# Nanobody recognition of a Parcubacteria Nudix hydrolase domain-containing protein

The target, a Nudix hydrolase domain-containing protein from the Parcubacteria group: MMKIQRRKANFVPFRRTRGGVEVYLSQRSKIAKQFPDMWSFWGGGIEEGESPEQAMRREVKEELVYEFPLCTFFGIYYDTAPNEKHIFYAEVGDDFENEIEIKEGQGGKFFSRREIAGLLNLVPGDELALNDLFALLEGR

The starting nanobody, numbered sequentially along its chain: QVQLVESGGGLVQAEGSLRLSCLVSGDVLSSGAGGWYRQAPGKQREFVARILSDDRIKYADSVRGRFTISKDNSKKTLYLQMGSLQPEDTAVYYCRLVSRDIYWGQGTQVTVSS

Structure prediction before any mutation:
């Protein structure tokens, strides 16, 4: 039986453009203990006594200095560590990148589905959640 | 019931100053994220400044150093002090509050003449 290393709460901001749906990902620090220099979701570990949503909101405030009213729980996914990832998503406006302050990692970027498919340094396993999320959002 | 009512707009000469106020009905300002946005004729609404529930502040690059966002929880009011105003700052200014929902004010016109 494979043991879960960490329970994480993750956040995927998305936007709709004329070219389709894009998601905002985080590039991990080059010295991160897990998956250094790779692209993944925003968020972090769920602390004792927190719900996954509480953890996600705390981490988003710490990492992006950002607050939002509603998000949608997408599901539970696993990377190859393995970490158990509770994933939430929310639509963001055109000013999202102007409103946030990135406090952790190397920065963030919006990716199209095609760009993610060509991304060589995505955290292994995260493609499953991203494929399902794009299918949902593009299916309208 | 949460309502946001802006005031303090008007006509001002370039390099002048204005202070916008946004009165928030209801007991939600202290726990919410306040912000100011603006929309010039024929343009999309753009971000100006926001202050989070824990008082962390961010400004758009175009206004940094000239504008100051603040709030007074006891008066239930969000403020935007605008200095060194330029004709490019002419717009309808809207306050926004993010709490359990997103609330917008009706907007107040700011016109900066050269």
């Amino acid at each position: 039986m494979m043991k879960i290393q960490r329970r994480k709460a993750n956040f995927v901001p998305f936007r709709r453009t004329r070219g389709g749906v894009e998601v905002y990902l985080s590039q991990r620090s080059k010295i991160a203990k897990q998956f250094p220099d790779m692209w993944s979701f925003w968020g972090g570990g769920i602390e004792e006594g927190e719900s996954p949503e509480q953890a996600m909101r705390r981490e988003v405030k710490e990492e992006l200095v950002y607050e939002f009213p509603l998000c949608t729980f997408f599901g539970i996914y696993y990377d190859t560590a393995p970490n158990e990832k509770h994933i939430f998503y929310a639509e963001v406006g055109d000013d999202f990148e102007n409103e946030i302050e990135i406090k952790e990692g190397q920065g963030g970027k919006f990716f199209s589905r095609r760009e993610i498919a060509g991304l060589l340094n995505l955290v292994p396993g995260d493609e499953l959640a991203l494929n399902d999320l794009f299918a949902l959002l593009e299916g309208r | 019931q949460v309502q946001l009512v802006e005031s303090g707009g008007g006509l001002v000469q370039a390099e002048g100053s204005l202070r916008l106020s946004c009165l928030v009905s209801g007991d939600v300002l202290s726990s919410g994220a306040g912000g100011w946005y603006r929309q010039a004729p024929g343009k999309q609404r753009e971000f100006v400044a926001r202050i989070l529930s824990d008082d962390r502040i961010k400004y758009a690059d175009s206004v940094r150093g000239r504008f100051t966002i603040s709030k007074d929880n006891s008066k239930k009011t969000l403020y935007l002090q605008m200095g060194s105003l330029q004709p490019e700052d002419t717009a309808v200014y809207y306050c926004r509050l993010v709490s359990r929902d997103i609330y917008w004010g009706q907007g107040t016109q700011v016109t900066v003449s050269s």

Every structure and effect described here comes from computation, and none has been measured in an experiment.

## 1. Position 96

Mutating the nanobody's arginine 96 to lysine, in CDR3, leaves predicted binding essentially unchanged. Both side chains form a salt bridge with the target's Glu99, so either positive group appears to serve. The starting design remains the baseline.

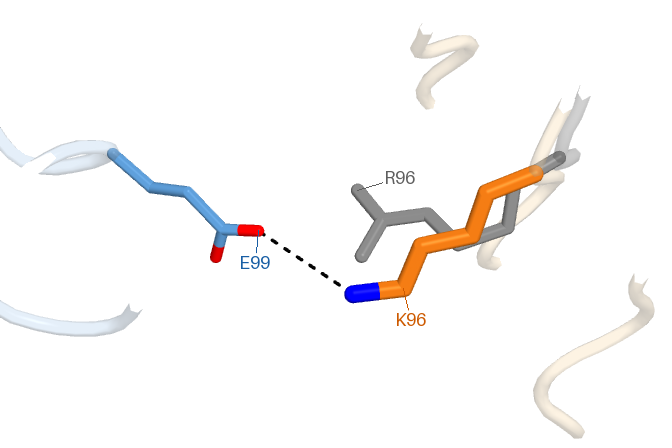
Arginine 96 to lysine beside Glu99, with the old side chain gray, the new one orange and the target's residues blue. Here and below, any dashes link polar atoms that lie close in one sampled model; the text goes by what most predictions agree on, which may be fewer bonds.

## 2. Position 56

Changing arginine 56 to tyrosine in CDR2 is predicted to weaken binding greatly. Arg56 rests against the target's Lys61 and Val65, whereas the variant has no reliable modelled placement. A rigid ring may fit poorly where a flexible chain lies. Arg56 stays.

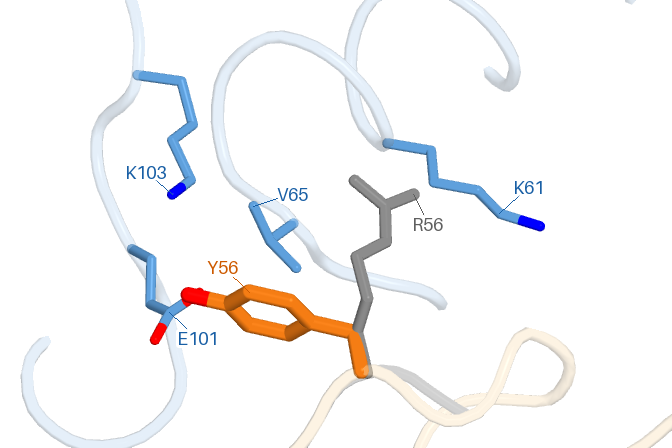
Arginine 56 to tyrosine, overlaid on the earlier pose, with target Lys61, Val65, Glu101 and Lys103.

## 3. Position 33

With alanine 33 to isoleucine in CDR1, predicted binding is stronger. Alanine reaches only the target's Glu67, while isoleucine also meets Tyr66 and Pro69, probably burying more nonpolar surface. Other contacts shift too: the nanobody's Asp54 gains a salt bridge to target Lys61, and its Phe47 loses a backbone hydrogen bond to target Asp95. This variant becomes the baseline.

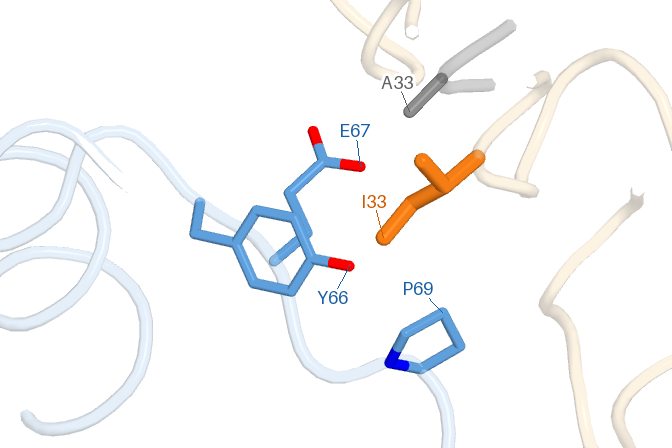
Alanine 33 to isoleucine, with target Tyr66, Glu67 and Pro69.

## 4. Positions 50 and 53

Two CDR2 mutations, arginine 50 to glycine and serine 53 to threonine, send computed binding sharply down. In the baseline, Arg50 hydrogen-bonds to the target backbone at Val65 and Glu99, and Ser53 to target Glu67. The variant cannot be placed with confidence. Losing the arginine's bonds is a plausible cause, though threonine's extra methyl may contribute. Neither mutation is kept.

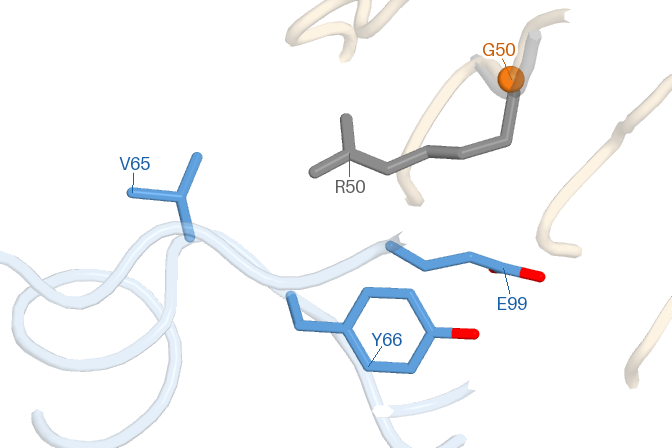
Arginine 50 to glycine, overlaid on the earlier pose, with target Val65, Tyr66 and Glu99.

## 5. Positions 53 and 54

Combining serine 53 to alanine with aspartate 54 to methionine is computed to be highly unfavorable. The pair removes both the hydroxyl that bonds to target Glu67 and the charge that pairs with target Lys61. No dependable pose emerges, and either loss could be responsible. The baseline stands.

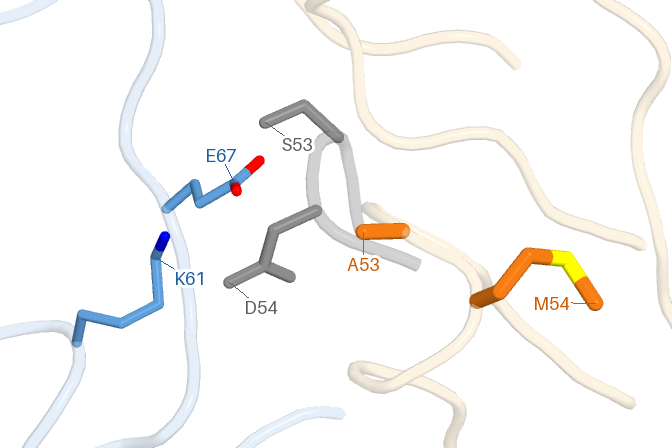
Serine 53 to alanine and aspartate 54 to methionine, overlaid on the earlier pose, with target Lys61 and Glu67.

## 6. Positions 32 and 56

A variant carrying glycine 32 to tyrosine in CDR1 and arginine 56 to aspartate in CDR2 is predicted to bind more tightly. Asp56 keeps the arginine's contact with target Lys61 and adds a salt bridge, while the nanobody's Leu52 now meets that lysine too. Tyr32 only grazes target Glu67, where glycine has no steady contact. The charge reversal is the likelier explanation, but it is not tested alone. Both mutations enter the baseline.

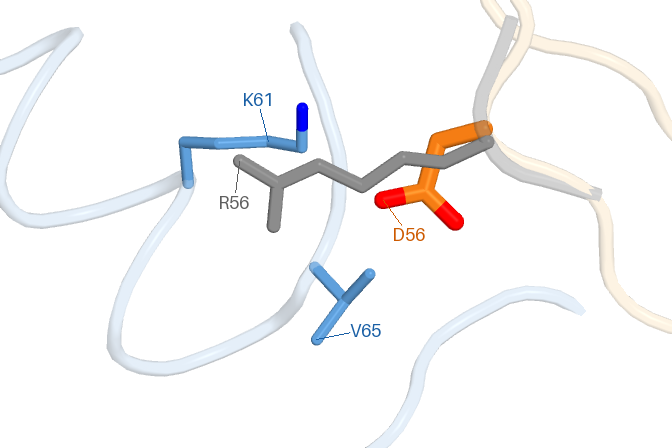
Arginine 56 to aspartate, with target Lys61 and Val65.

## 7. Position 98

Computed binding goes down with valine 98 to alanine in CDR3. Valine sits against the target's Pro69, which alanine scarcely reaches, and the nanobody's Arg50 loses contact with target Tyr66. The proline ring seems to need a partner larger than a methyl group. Val98 is retained.

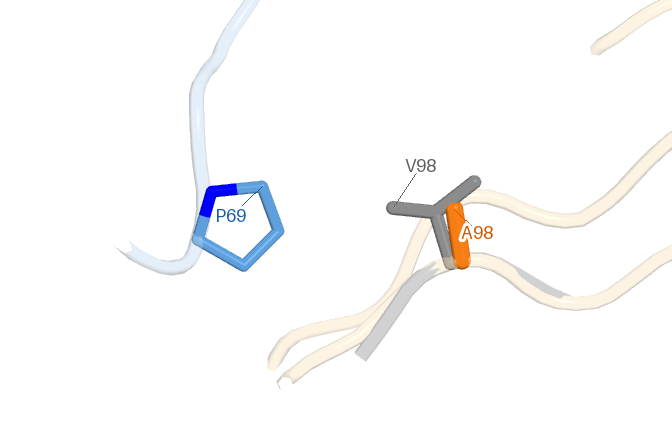
Valine 98 to alanine, with target Pro69.

## 8. Positions 33 and 50

Predicted binding is much weaker after isoleucine 33 to glutamine and arginine 50 to histidine. Both original residues touch target Tyr66, and the variant's position is uncertain. Glutamine brings a polar group to a largely nonpolar patch, and histidine may be too short for the arginine's backbone bonds. Their effects cannot be separated, and both are discarded.

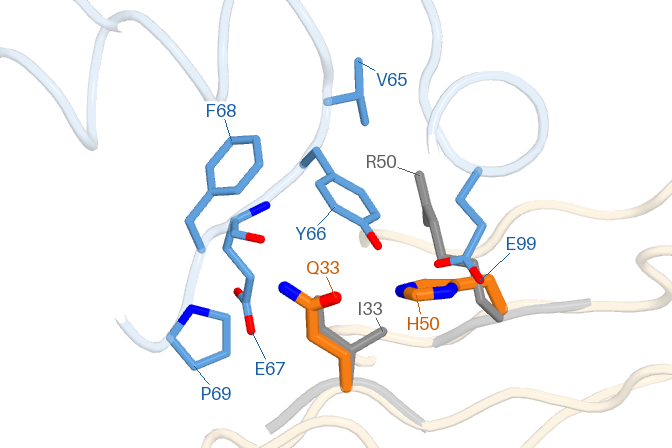
Isoleucine 33 to glutamine and arginine 50 to histidine, overlaid on the earlier pose, with target Val65 through Pro69 and Glu99.

## 9. Positions 31 and 58

Together, serine 31 to arginine in CDR1 and lysine 58 to histidine in CDR2 are predicted to weaken binding severely. Ser31 only brushes the target's Glu67 and Pro69, but Lys58 hydrogen-bonds to its backbone at Asn98 and Ile100. With no trustworthy pose, the cause is open: histidine may fall short, or arginine may crowd the interface. The baseline is unchanged.

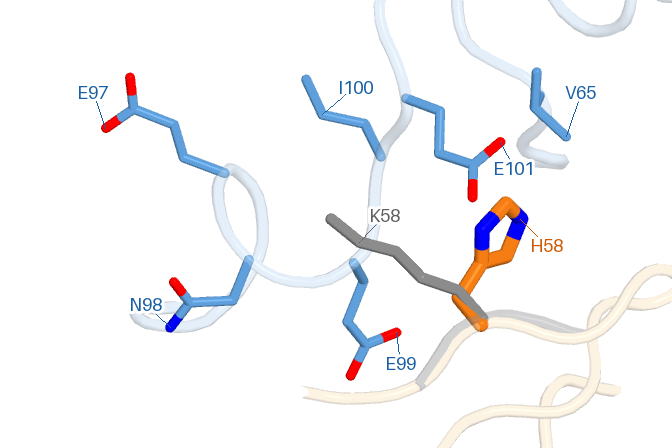
Lysine 58 to histidine, overlaid on the earlier pose, with target Val65 and Glu97 through Glu101.

## 10. Positions 29 and 53

For leucine 29 to glutamate in CDR1 with serine 53 to tyrosine in CDR2, computed binding goes far down. Glu29 gives up the leucine's contact with target Pro69. Tyr53 keeps the backbone hydrogen bond to target Glu67, but its ring merely leans on that residue, without the serine's side-chain bond. Both losses may matter, and the pair is dropped.

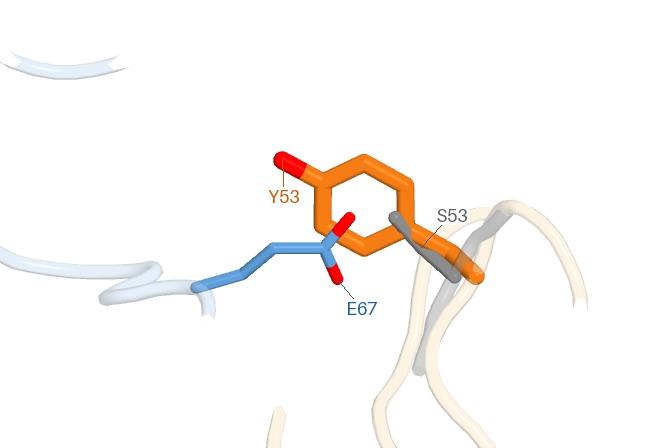
Serine 53 to tyrosine, with target Glu67.

## 11. Positions 31 and 96

The pairing of serine 31 to threonine with arginine 96 to leucine is computed to be strongly unfavorable. Leucine cannot form the salt bridge to target Glu99, and the variant finds no convincing placement. Since lysine serves in step 1, the missing charge is a reasonable suspect, although Thr31 is not ruled out. Neither is carried forward.

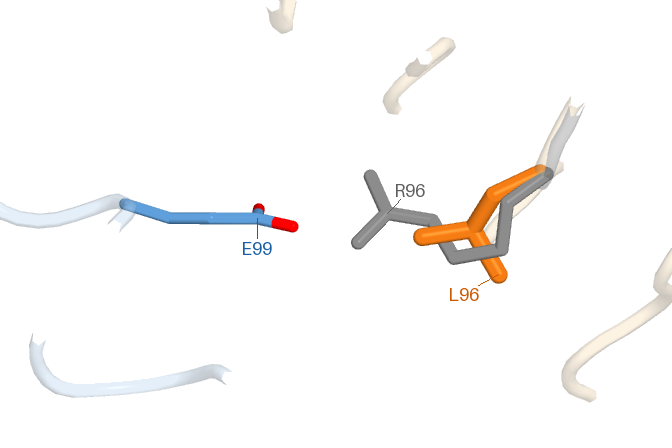
Arginine 96 to leucine, overlaid on the earlier pose, with target Glu99.

## 12. Positions 54 and 56

With aspartate 54 to glycine and aspartate 56 to threonine, the nanobody is predicted to bind far more weakly. Both salt bridges to target Lys61 disappear, as does its contact with the nanobody's Leu52. Gly54 and Thr56 make only glancing contact with target Glu67 and Val65, respectively. Leaving the lysine without an acidic partner probably explains the decline. The aspartates stay.

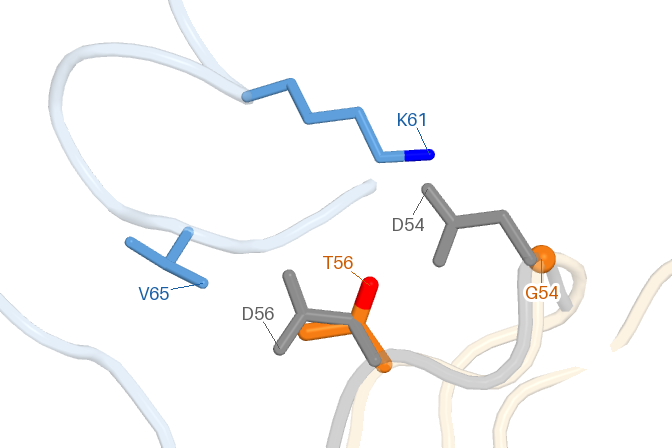
Aspartate 54 to glycine and aspartate 56 to threonine, with target Lys61 and Val65.

## 13. Positions 28 and 98

Introducing valine 28 to isoleucine in CDR1 and valine 98 to isoleucine in CDR3 is predicted to strengthen binding. Residue 28 has no steady target contact in either form, and residue 98 lies against target Pro69 in both. The contacts therefore do not explain the gain, though fuller coverage of the proline would agree with step 7. The double mutant is the new baseline.

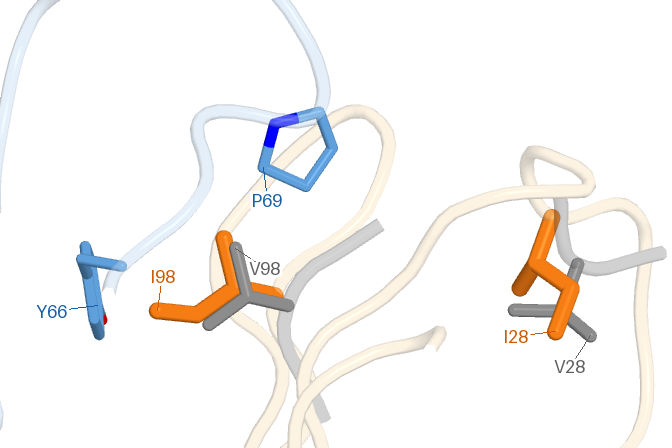
Valine 28 to isoleucine and valine 98 to isoleucine, with target Tyr66 and Pro69.

## 14. Position 54

On its own, aspartate 54 to leucine makes predicted binding much weaker. Asp54 lies near the like-charged target Glu67 but forms a salt bridge with Lys61, and the leucine variant has no reliable pose. The attraction seems to outweigh the repulsion, consistent with steps 5 and 12. Asp54 remains.

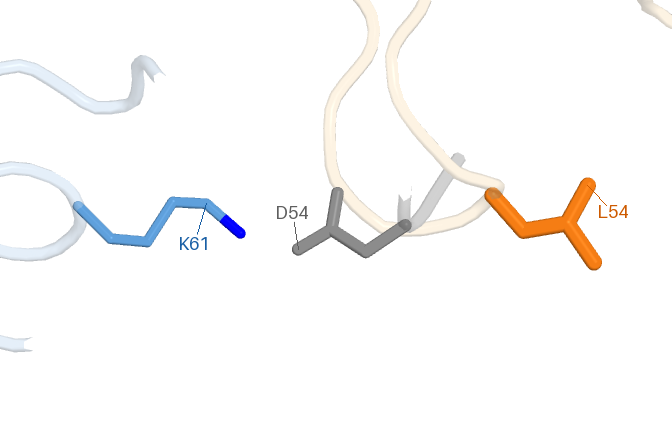
Aspartate 54 to leucine, overlaid on the earlier pose, with target Lys61.

## 15. Positions 33 and 34

Computed binding drops steeply with isoleucine 33 to serine and glycine 34 to alanine, both in CDR1. Ser33 leaves the target's Tyr66, Glu67 and Pro69 and only skims Glu99. The nanobody's Tyr32 gains contact with Pro69 as its Leu29 loses it, and its Arg50 parts from Tyr66. Lost nonpolar packing is a likely cause, though Ala34, which makes no steady contact, could distort the loop. The baseline holds.

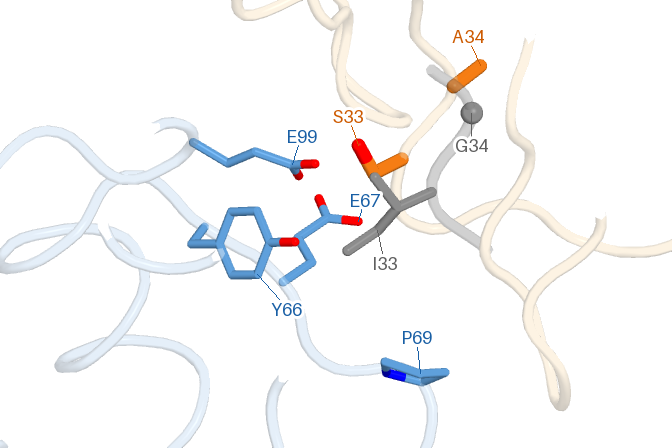
Isoleucine 33 to serine and glycine 34 to alanine, with target Tyr66, Glu67, Pro69 and Glu99.

## 16. Positions 53 and 58

Serine 53 to tyrosine, this time with lysine 58 to arginine, is computed to be very unfavorable. Tyr53 loses the serine's hydrogen bonds to target Glu67 and hardly touches it. Arg58 preserves the bonds to the target backbone at Asn98 and Ile100, while trading packing on Glu101 for Ile100. As in step 10, suspicion falls on the tyrosine, without proof. Both mutations are set aside.

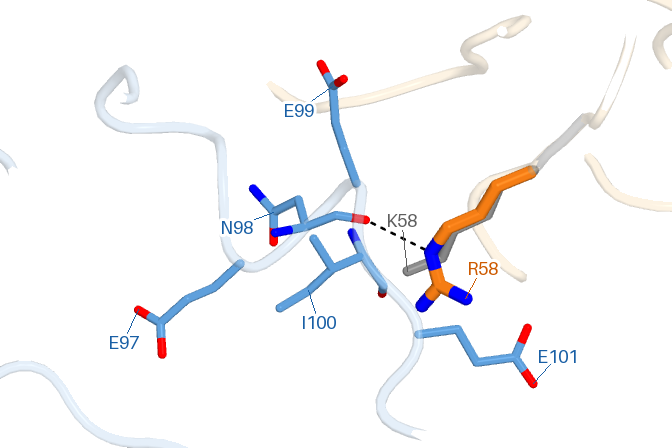
Lysine 58 to arginine, with target Glu97 through Glu101.

## 17. Positions 50 and 102

Predicted binding is far weaker with arginine 50 to methionine in CDR2 and isoleucine 102 to valine in CDR3. Ile102 has only a faint contact with target Gly93, whereas methionine lacks the group with which Arg50 bonds to the target backbone. The variant's placement is again uncertain. The arginine is probably the greater loss, although no step changes it alone. The baseline is retained.

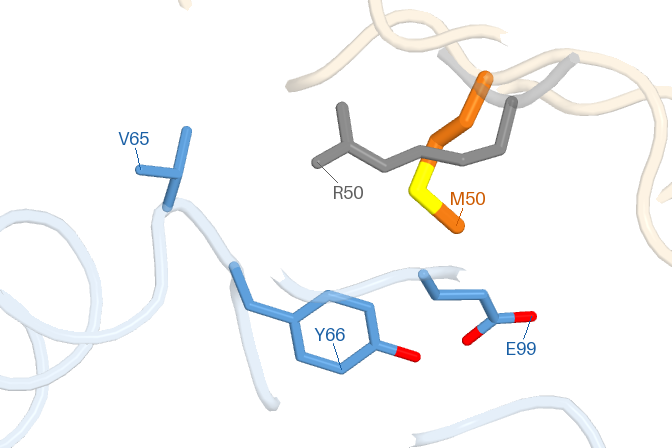
Arginine 50 to methionine, overlaid on the earlier pose, with target Val65, Tyr66 and Glu99.

## What the target asks of a binder

The best design overall comes from step 13 and carries Ile28, Tyr32, Ile33, Asp56 and Ile98. Its interface is modelled with confidence, and it is predicted to bind far more tightly than the starting nanobody.

Final sequence: QVQLVESGGGLVQAEGSLRLSCLVSGDILSSYIGGWYRQAPGKQREFVARILSDDDIKYADSVRGRFTISKDNSKKTLYLQMGSLQPEDTAVYYCRLISRDIYWGQGTQVTVSS

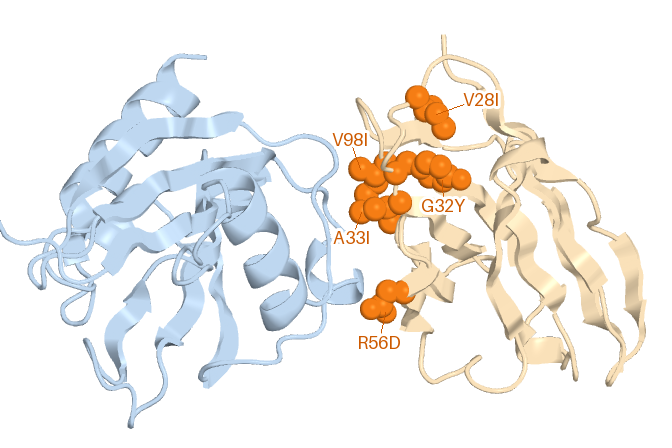
The final complex, with the target pale blue, the nanobody pale orange and side chains that differ from the start as orange spheres.

The predictions favor nonpolar side chains against the target's Tyr66 and Pro69, supplied by the nanobody's Ile33 and Ile98, with Leu29 and Leu52 alongside. They also favor matched charges: aspartates at 54 and 56 for target Lys61, and arginine or lysine at 96 for target Glu99.

Hydrogen bonds complete the modelled fit. The nanobody's long, basic Arg50 and Lys58 reach the target backbone, and its small Ser53 and Ser31 engage Glu67. Its framework adds Tyr37, bonded to target Glu99, and Arg45, paired with target Asp95, though neither is varied.

The predictions argue against leucine at 54, tyrosine at 56 and alanine at 98, each tested alone. Less directly, from paired mutations, they disfavor polar residues at 33, removal of the positive charge at 50, 58 or 96, and replacement of Ser53.